The target is a DUF5615 domain-containing protein from a Chloroflexota bacterium: MRFVLDESADARLLPHLNALGHDVTRLGTDYPLGLPDHRVLAVAHEEYRILITNDTDFGELVFHHRQPHSGVILFRLGSYVPLPIRIARLDDVLHRYSDHLEEFLVVTLQRIRVRGAPLR

The starting binder is a nanobody, numbered sequentially along its chain: DVQLVESGGGLVQPGGSLRLSCAASGDISGFSTMGWYRQAPGKQRELVATIHSDIFENYADSVKGRFTISRDNAKNTVYLQMNSLRPEDTAVYYCNAIRYLRGFGKYDYWGQGTLVTVSS

The site includes a target helix carrying R39, A42, V43, E46 and E47, followed by Y48 and R49. Nearby lie target strand residue R2 and a loop containing T29, D30, Y31, P32 and L35. The nanobody's CDR2 meets the loop and helix, CDR1 touches the helix, and CDR3 reaches target R2, E47 and Y48.

All structures and binding outcomes here are computed, with no experiment behind them. Each round mutates the best design so far, called the reference, which changes only when a variant beats it.

Q: Binder T33 in CDR1 and H52 in CDR2 only graze target E47. Is T33L+H52I predicted to bind more tightly or more loosely than the reference?

A: More loosely. No reliable pose emerges, so contacts cannot show which mutation is responsible.

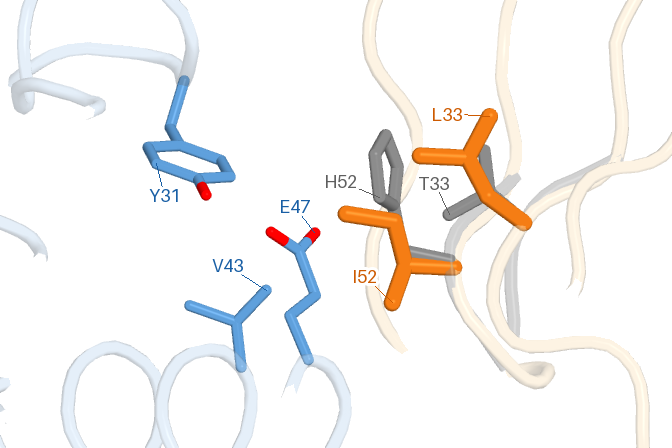
T33L+H52I overlaid on the reference pose near target Y31, V43 and E47, with old side chains gray, new ones orange and target residues blue. The close-ups each come from a single predicted structure, whose polar contacts are dashed; only those that persist from model to model count as bonds in the text.

Q: Binder F104 in CDR3 brushes target R2. Does F104G enhance predicted binding?

A: Yes, and it joins the reference. Glycine also makes only marginal contact with R2, so contacts don't explain the gain. Shedding a poorly used ring may let the loop settle more comfortably.

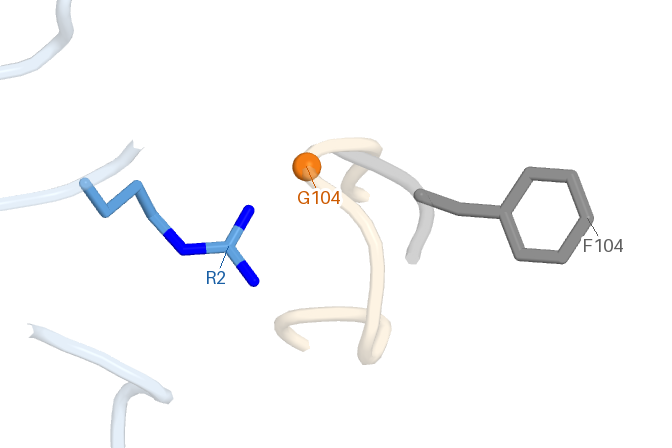
F104G beside target R2.

Q: Binder G30 in CDR1 has no lasting contact, and N58 in CDR2 rests on target P32. Would dropping G30R+N58F mean missing a better predicted binder?

A: Yes, so both are kept. Binder R30 finds no steady partner, but F58 spreads across target T29, D30, Y31 and P32, while binder S32 loses its packing on target E46. The ring's broad coverage probably helps, though the pair is not separated.

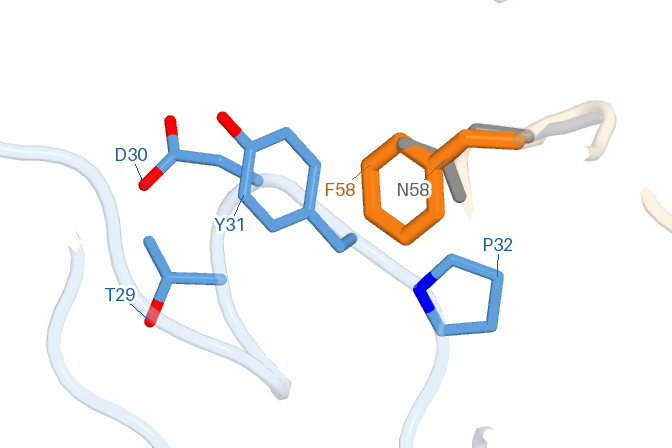
N58F with target T29, D30, Y31 and P32.

Q: In CDR3, R102 lies against target Y48, and the G105 backbone hydrogen-bonds to target R2. Is R102L+G105S modelled as tighter or looser?

A: Looser. Both contacts survive, but binder S53 comes off target E46. Losing arginine's charge or glycine's flexibility could be the cost.

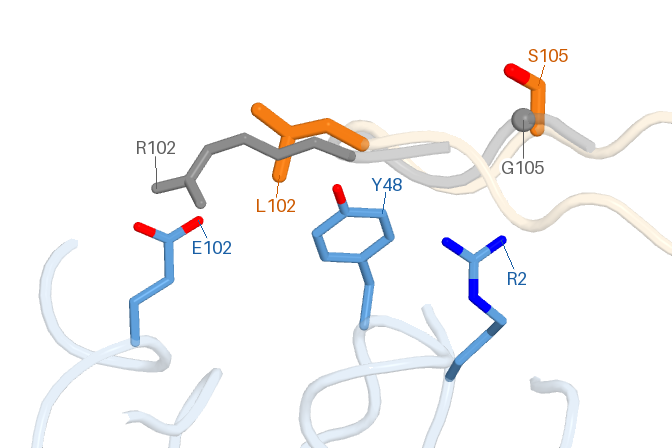
R102L+G105S with target R2, Y48 and E102.

Q: Binder G104 now makes a backbone hydrogen bond to target R2. Does G104Y enhance computed binding?

A: No, it reduces it sharply. The tyrosine leans on target M1, binder G103 bonds to R2 instead, and binder S53 leaves target E46. Together with F104G, this suggests that aromatic bulk fits poorly here.

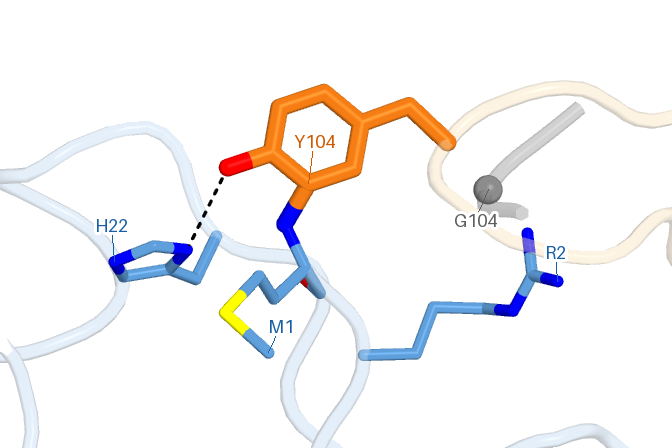
G104Y near target M1, R2 and H22.

Q: Binder H52 now sits against target Y31 and hydrogen-bonds to target E47. Would discarding H52A cost us a better binder?

A: No, predicted binding falls steeply, with no dependable pose. Histidine offers a flat ring and a hydrogen-bond donor together, and alanine's lack of both likely explains the loss.

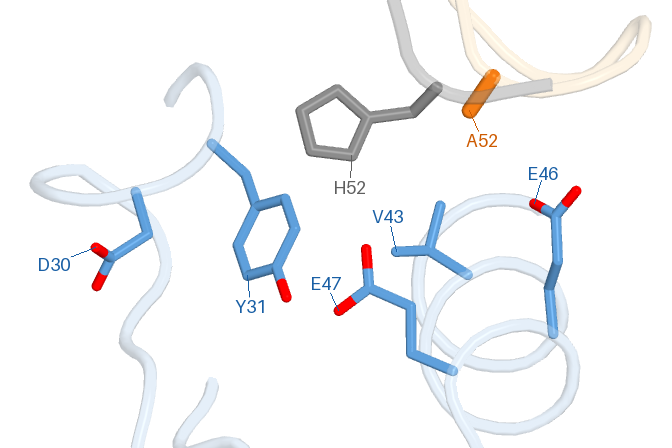
H52A among target Y31, V43 and E47.

Q: Binder T33 now hydrogen-bonds to target E47, while F58 covers target T29 through P32. Is T33V+F58K expected to be tighter or looser?

A: Looser. The valine scarcely reaches E47, and the lysine only skims T29 and D30. Binder S32 gains a bond to the target E46 backbone, but binder H52 loses target Y31 and E47. Losing the ring's packing is a plausible cause, though this round isolates neither mutation.

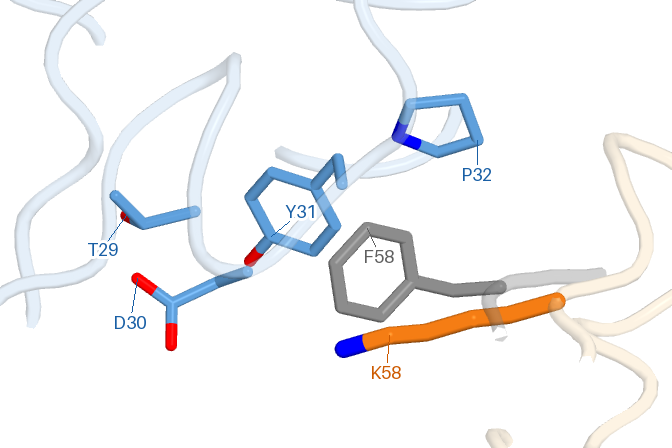
F58K beside target T29, D30, Y31 and P32.

Q: Binder S32 in CDR1 grazes target E46 and E47, and F56 in CDR2 contacts target Y31, P32, L35 and V43. Does S32N+F56L enhance predicted binding?

A: Yes, and both carry forward. The longer asparagine hydrogen-bonds to the backbone and side chain of E46, while leucine keeps Y31, L35 and V43. Binder H52 and I55 add packing on target V43 and E46, respectively. Better polar reach and a smaller hydrophobic side chain may together seat the binder more snugly.

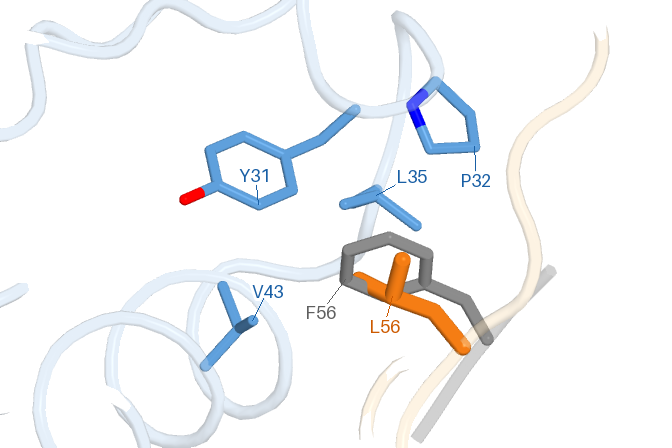
F56L with target Y31, P32, L35 and V43.

Q: In CDR3, Y100 rests on target R2 and E47 and hydrogen-bonds to target R49. Binder R102 touches target Y48 and forms a salt bridge with target E102. Would skipping Y100E+R102F mean missing an improvement?

A: No, computed binding is far weaker, and the pose is uncertain. Glutamate may be repelled by E47, and phenylalanine cannot form the salt bridge.

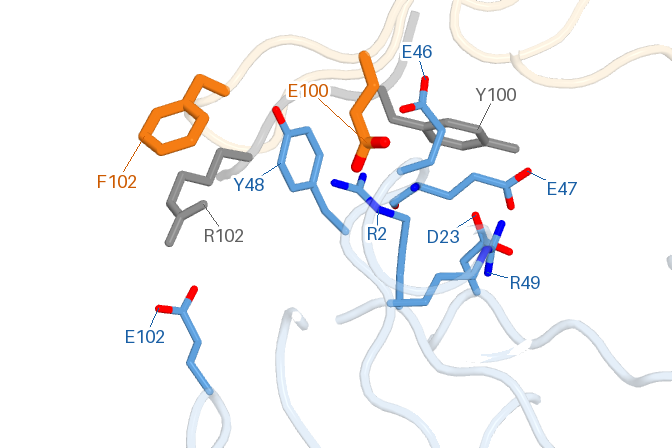
Y100E+R102F overlaid on the reference pose near target R2, E47, Y48, R49 and E102.

Q: Binder L56 nestles against target Y31, L35 and V43, while binder Y100 engages target R2, E47 and R49. Is L56W+Y100W predicted to be tighter or looser?

A: Much looser, with no trustworthy placement. Either tryptophan may be too large for its space.

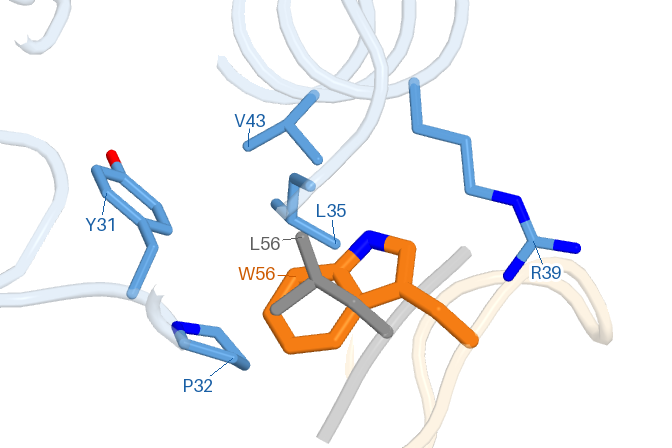
L56W near target Y31, L35 and V43.

Q: Binder F58 lies along target T29 through P32, and binder G105 bonds through its backbone to target R2. Does F58Y+G105S enhance modelled binding?

A: No, it greatly reduces it. Each mutation adds a hydroxyl group, but without a settled pose there are no contacts to explain the result.

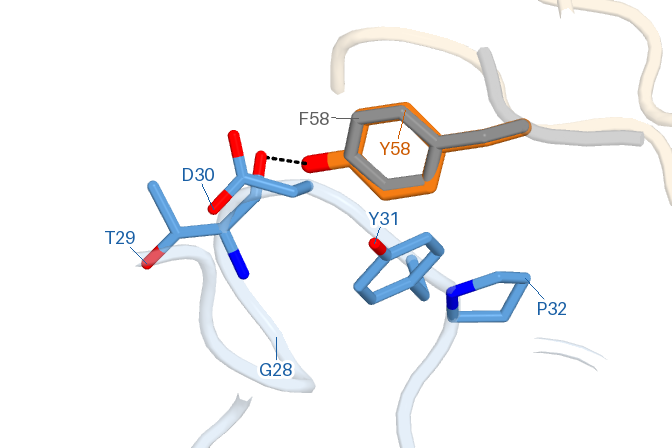
F58Y beside target G28 through P32.

Q: Binder L56 touches target Y31, L35 and V43, and F58 covers the neighboring target loop. Would dropping L56F+F58K lose us a better binder?

A: No, predicted binding declines heavily. Phenylalanine regains target P32, but lysine manages only target D30 and a bond to the T29 backbone. Binder N32 and T33 lose hydrogen bonds, and H52 loses target Y31. Although binder S53 gains a bond to target E46, binder D54 brings a like charge near that glutamate. The interface seems to shift unfavorably.

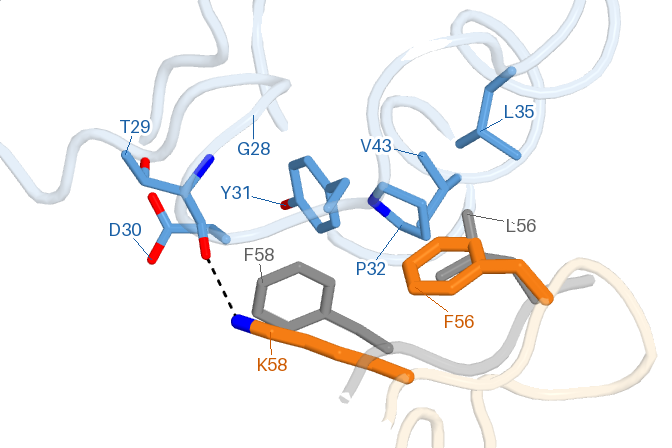
L56F+F58K with target T29, D30, Y31, P32, L35 and V43.

Q: Binder F58 spans target T29 through P32. Is F58Y alone computed to be tighter or looser?

A: Far looser. Tyrosine keeps that packing and adds a hydrogen bond to the T29 backbone. However, binder N32 loses its bond to the target E46 side chain, binder H52 leaves target V43, and binder S53 trades packing on E46 for a hydrogen bond. Accommodating the hydroxyl may disturb the fit on the helix.

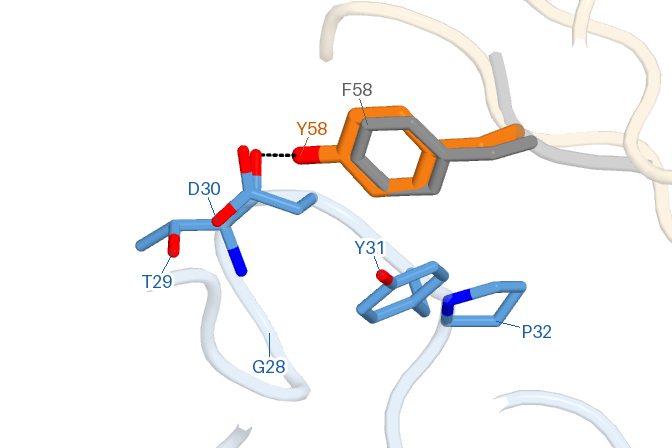
F58Y with target T29, D30, Y31 and P32.

Q: Binder L56 and F58 together cover target T29 through P32, L35 and V43. Does L56N+F58L enhance predicted binding?

A: No, it weakens it severely. Asparagine keeps L35 and bonds to target R39, while leucine holds only D30. Binder N32 and T33 also lose hydrogen bonds. The new polar contact apparently cannot repay the lost packing.

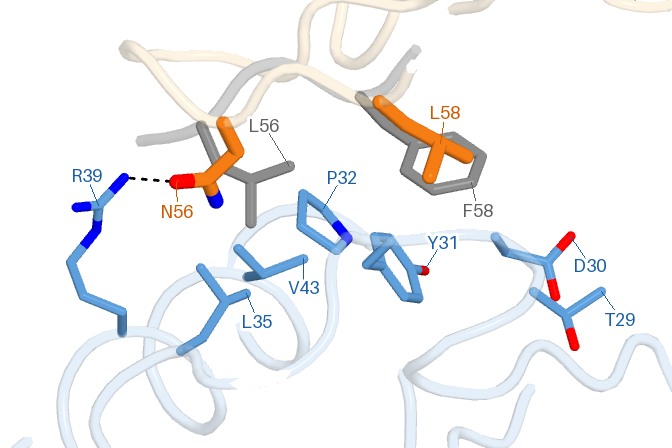
L56N+F58L near target D30, Y31, L35, R39 and V43.

Q: Binder E57 in CDR2 hardly reaches target P32. Would leaving out E57D mean missing a better binder?

A: No, predicted binding is about the same, and the reference stays. Aspartate remains peripheral, though binder L56 picks up P32. Shortening this side chain while keeping its charge seems to matter little.

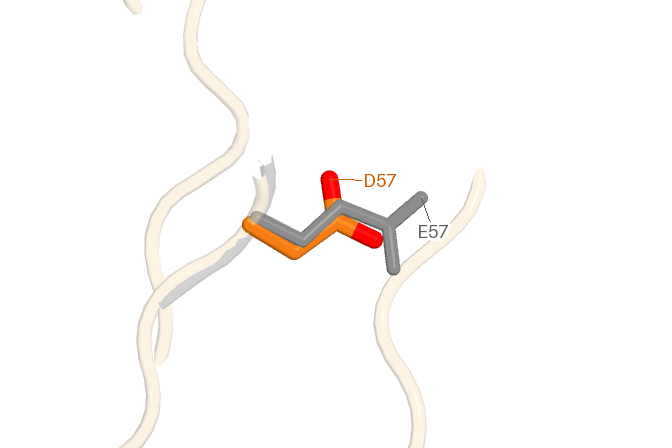
E57D, with no target residue close enough to draw.

Q: Binder I55 in CDR2 presses on target A42, V43 and E46, with a backbone bond to target R39. Binder R102 meets target Y48 and E102. Is I55V+R102S expected to be tighter or looser?

A: Much looser. Valine keeps the backbone bond but loses the helix packing, and serine keeps Y48 without the salt bridge. Either shortening could be responsible.

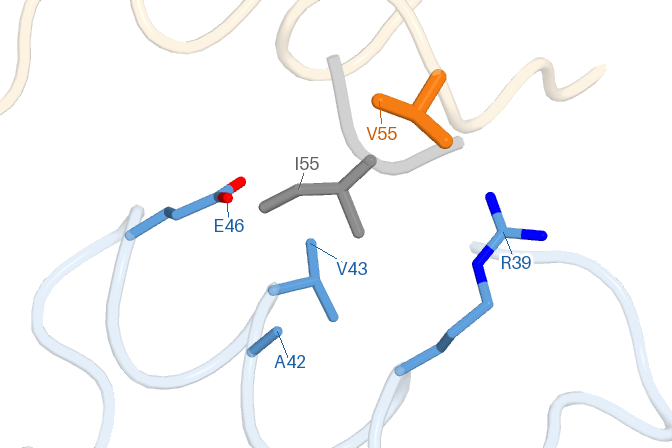
I55V against target R39, A42, V43 and E46.

Q: Binder G105 holds target R2 through its backbone. Does G105L enhance computed binding?

A: No, it reduces it greatly. That bond persists, but binder N32 and T33 lose bonds to target E46 and E47, and binder H52 leaves target V43. A side chain here may strain CDR3 and shift the other loops.

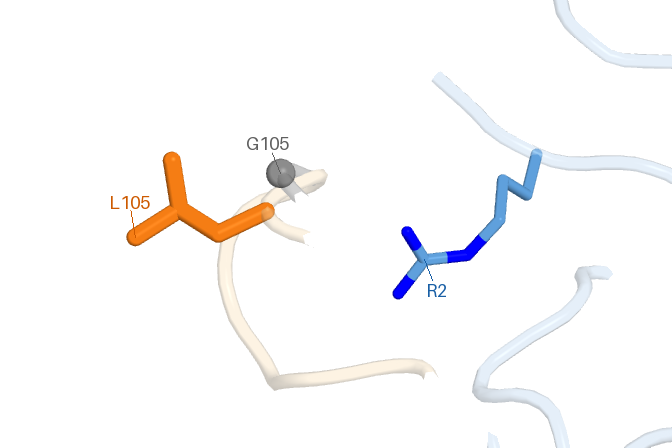
G105L beside target R2.

Q: Binder T33 hydrogen-bonds to target E47. Would dropping T33V on its own mean missing a better predicted binder?

A: Yes, and it becomes the reference. Valine, similar in shape to threonine, packs against E47 instead. The hydroxyl's bond may not have repaid the cost of shedding water. This also points to F58K as the likely liability in their earlier pairing, though the background differed.

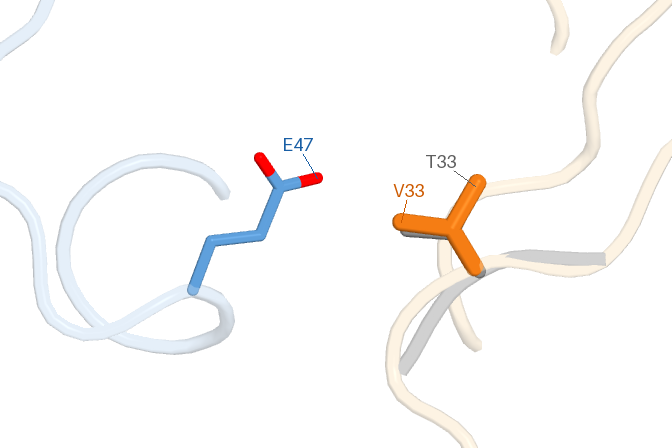
T33V beside target E47.

Q: Binder S53 in CDR2 rests on target E46. Is S53E modelled as tighter or looser?

A: Far looser, with no convincing pose. A longer, negative side chain near target E46 and E47 probably brings repulsion and crowding.

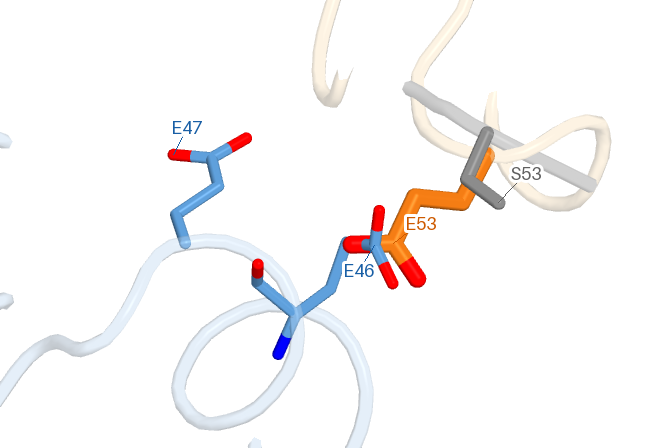
S53E overlaid on the reference pose near target E46 and E47.

The best design carries G30R+S32N+T33V+F56L+N58F+F104G, has a confidently modelled interface, and is predicted to bind far better than the start: DVQLVESGGGLVQPGGSLRLSCAASGDISRFNVMGWYRQAPGKQRELVATIHSDILEFYADSVKGRFTISRDNAKNTVYLQMNSLRPEDTAVYYCNAIRYLRGGGKYDYWGQGTLVTVSS

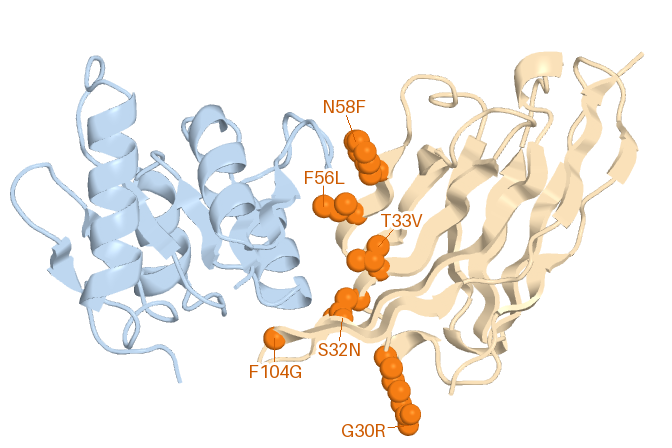
The final complex, with the target pale blue, the binder pale orange and the changed side chains as orange spheres.

The predictions favor a largely hydrophobic CDR2, with F58 across target T29 through P32, L56 on target Y31 and V43, and I55 on the helix. Binder H52 links that patch to target E47 with its ring and hydrogen bond. In CDR1, they favor an amide at 32 to bond with target E46 and a compact valine at 33 against E47. In CDR3, they favor keeping Y100 against target R2, E47, Y48 and R49, arginine at 102, and glycines at 104 and 105, with the backbones of binder L101 and G105 holding R2.

They disfavor bulk at binder 104 or 105, glutamate at 53, alanine at 52, and even tyrosine at 58. Variants with tryptophans at 56 and 100, or shorter residues at 55 and 102, also fare poorly, though only as pairs. An added hydrogen bond appears to help only when the surrounding fit survives.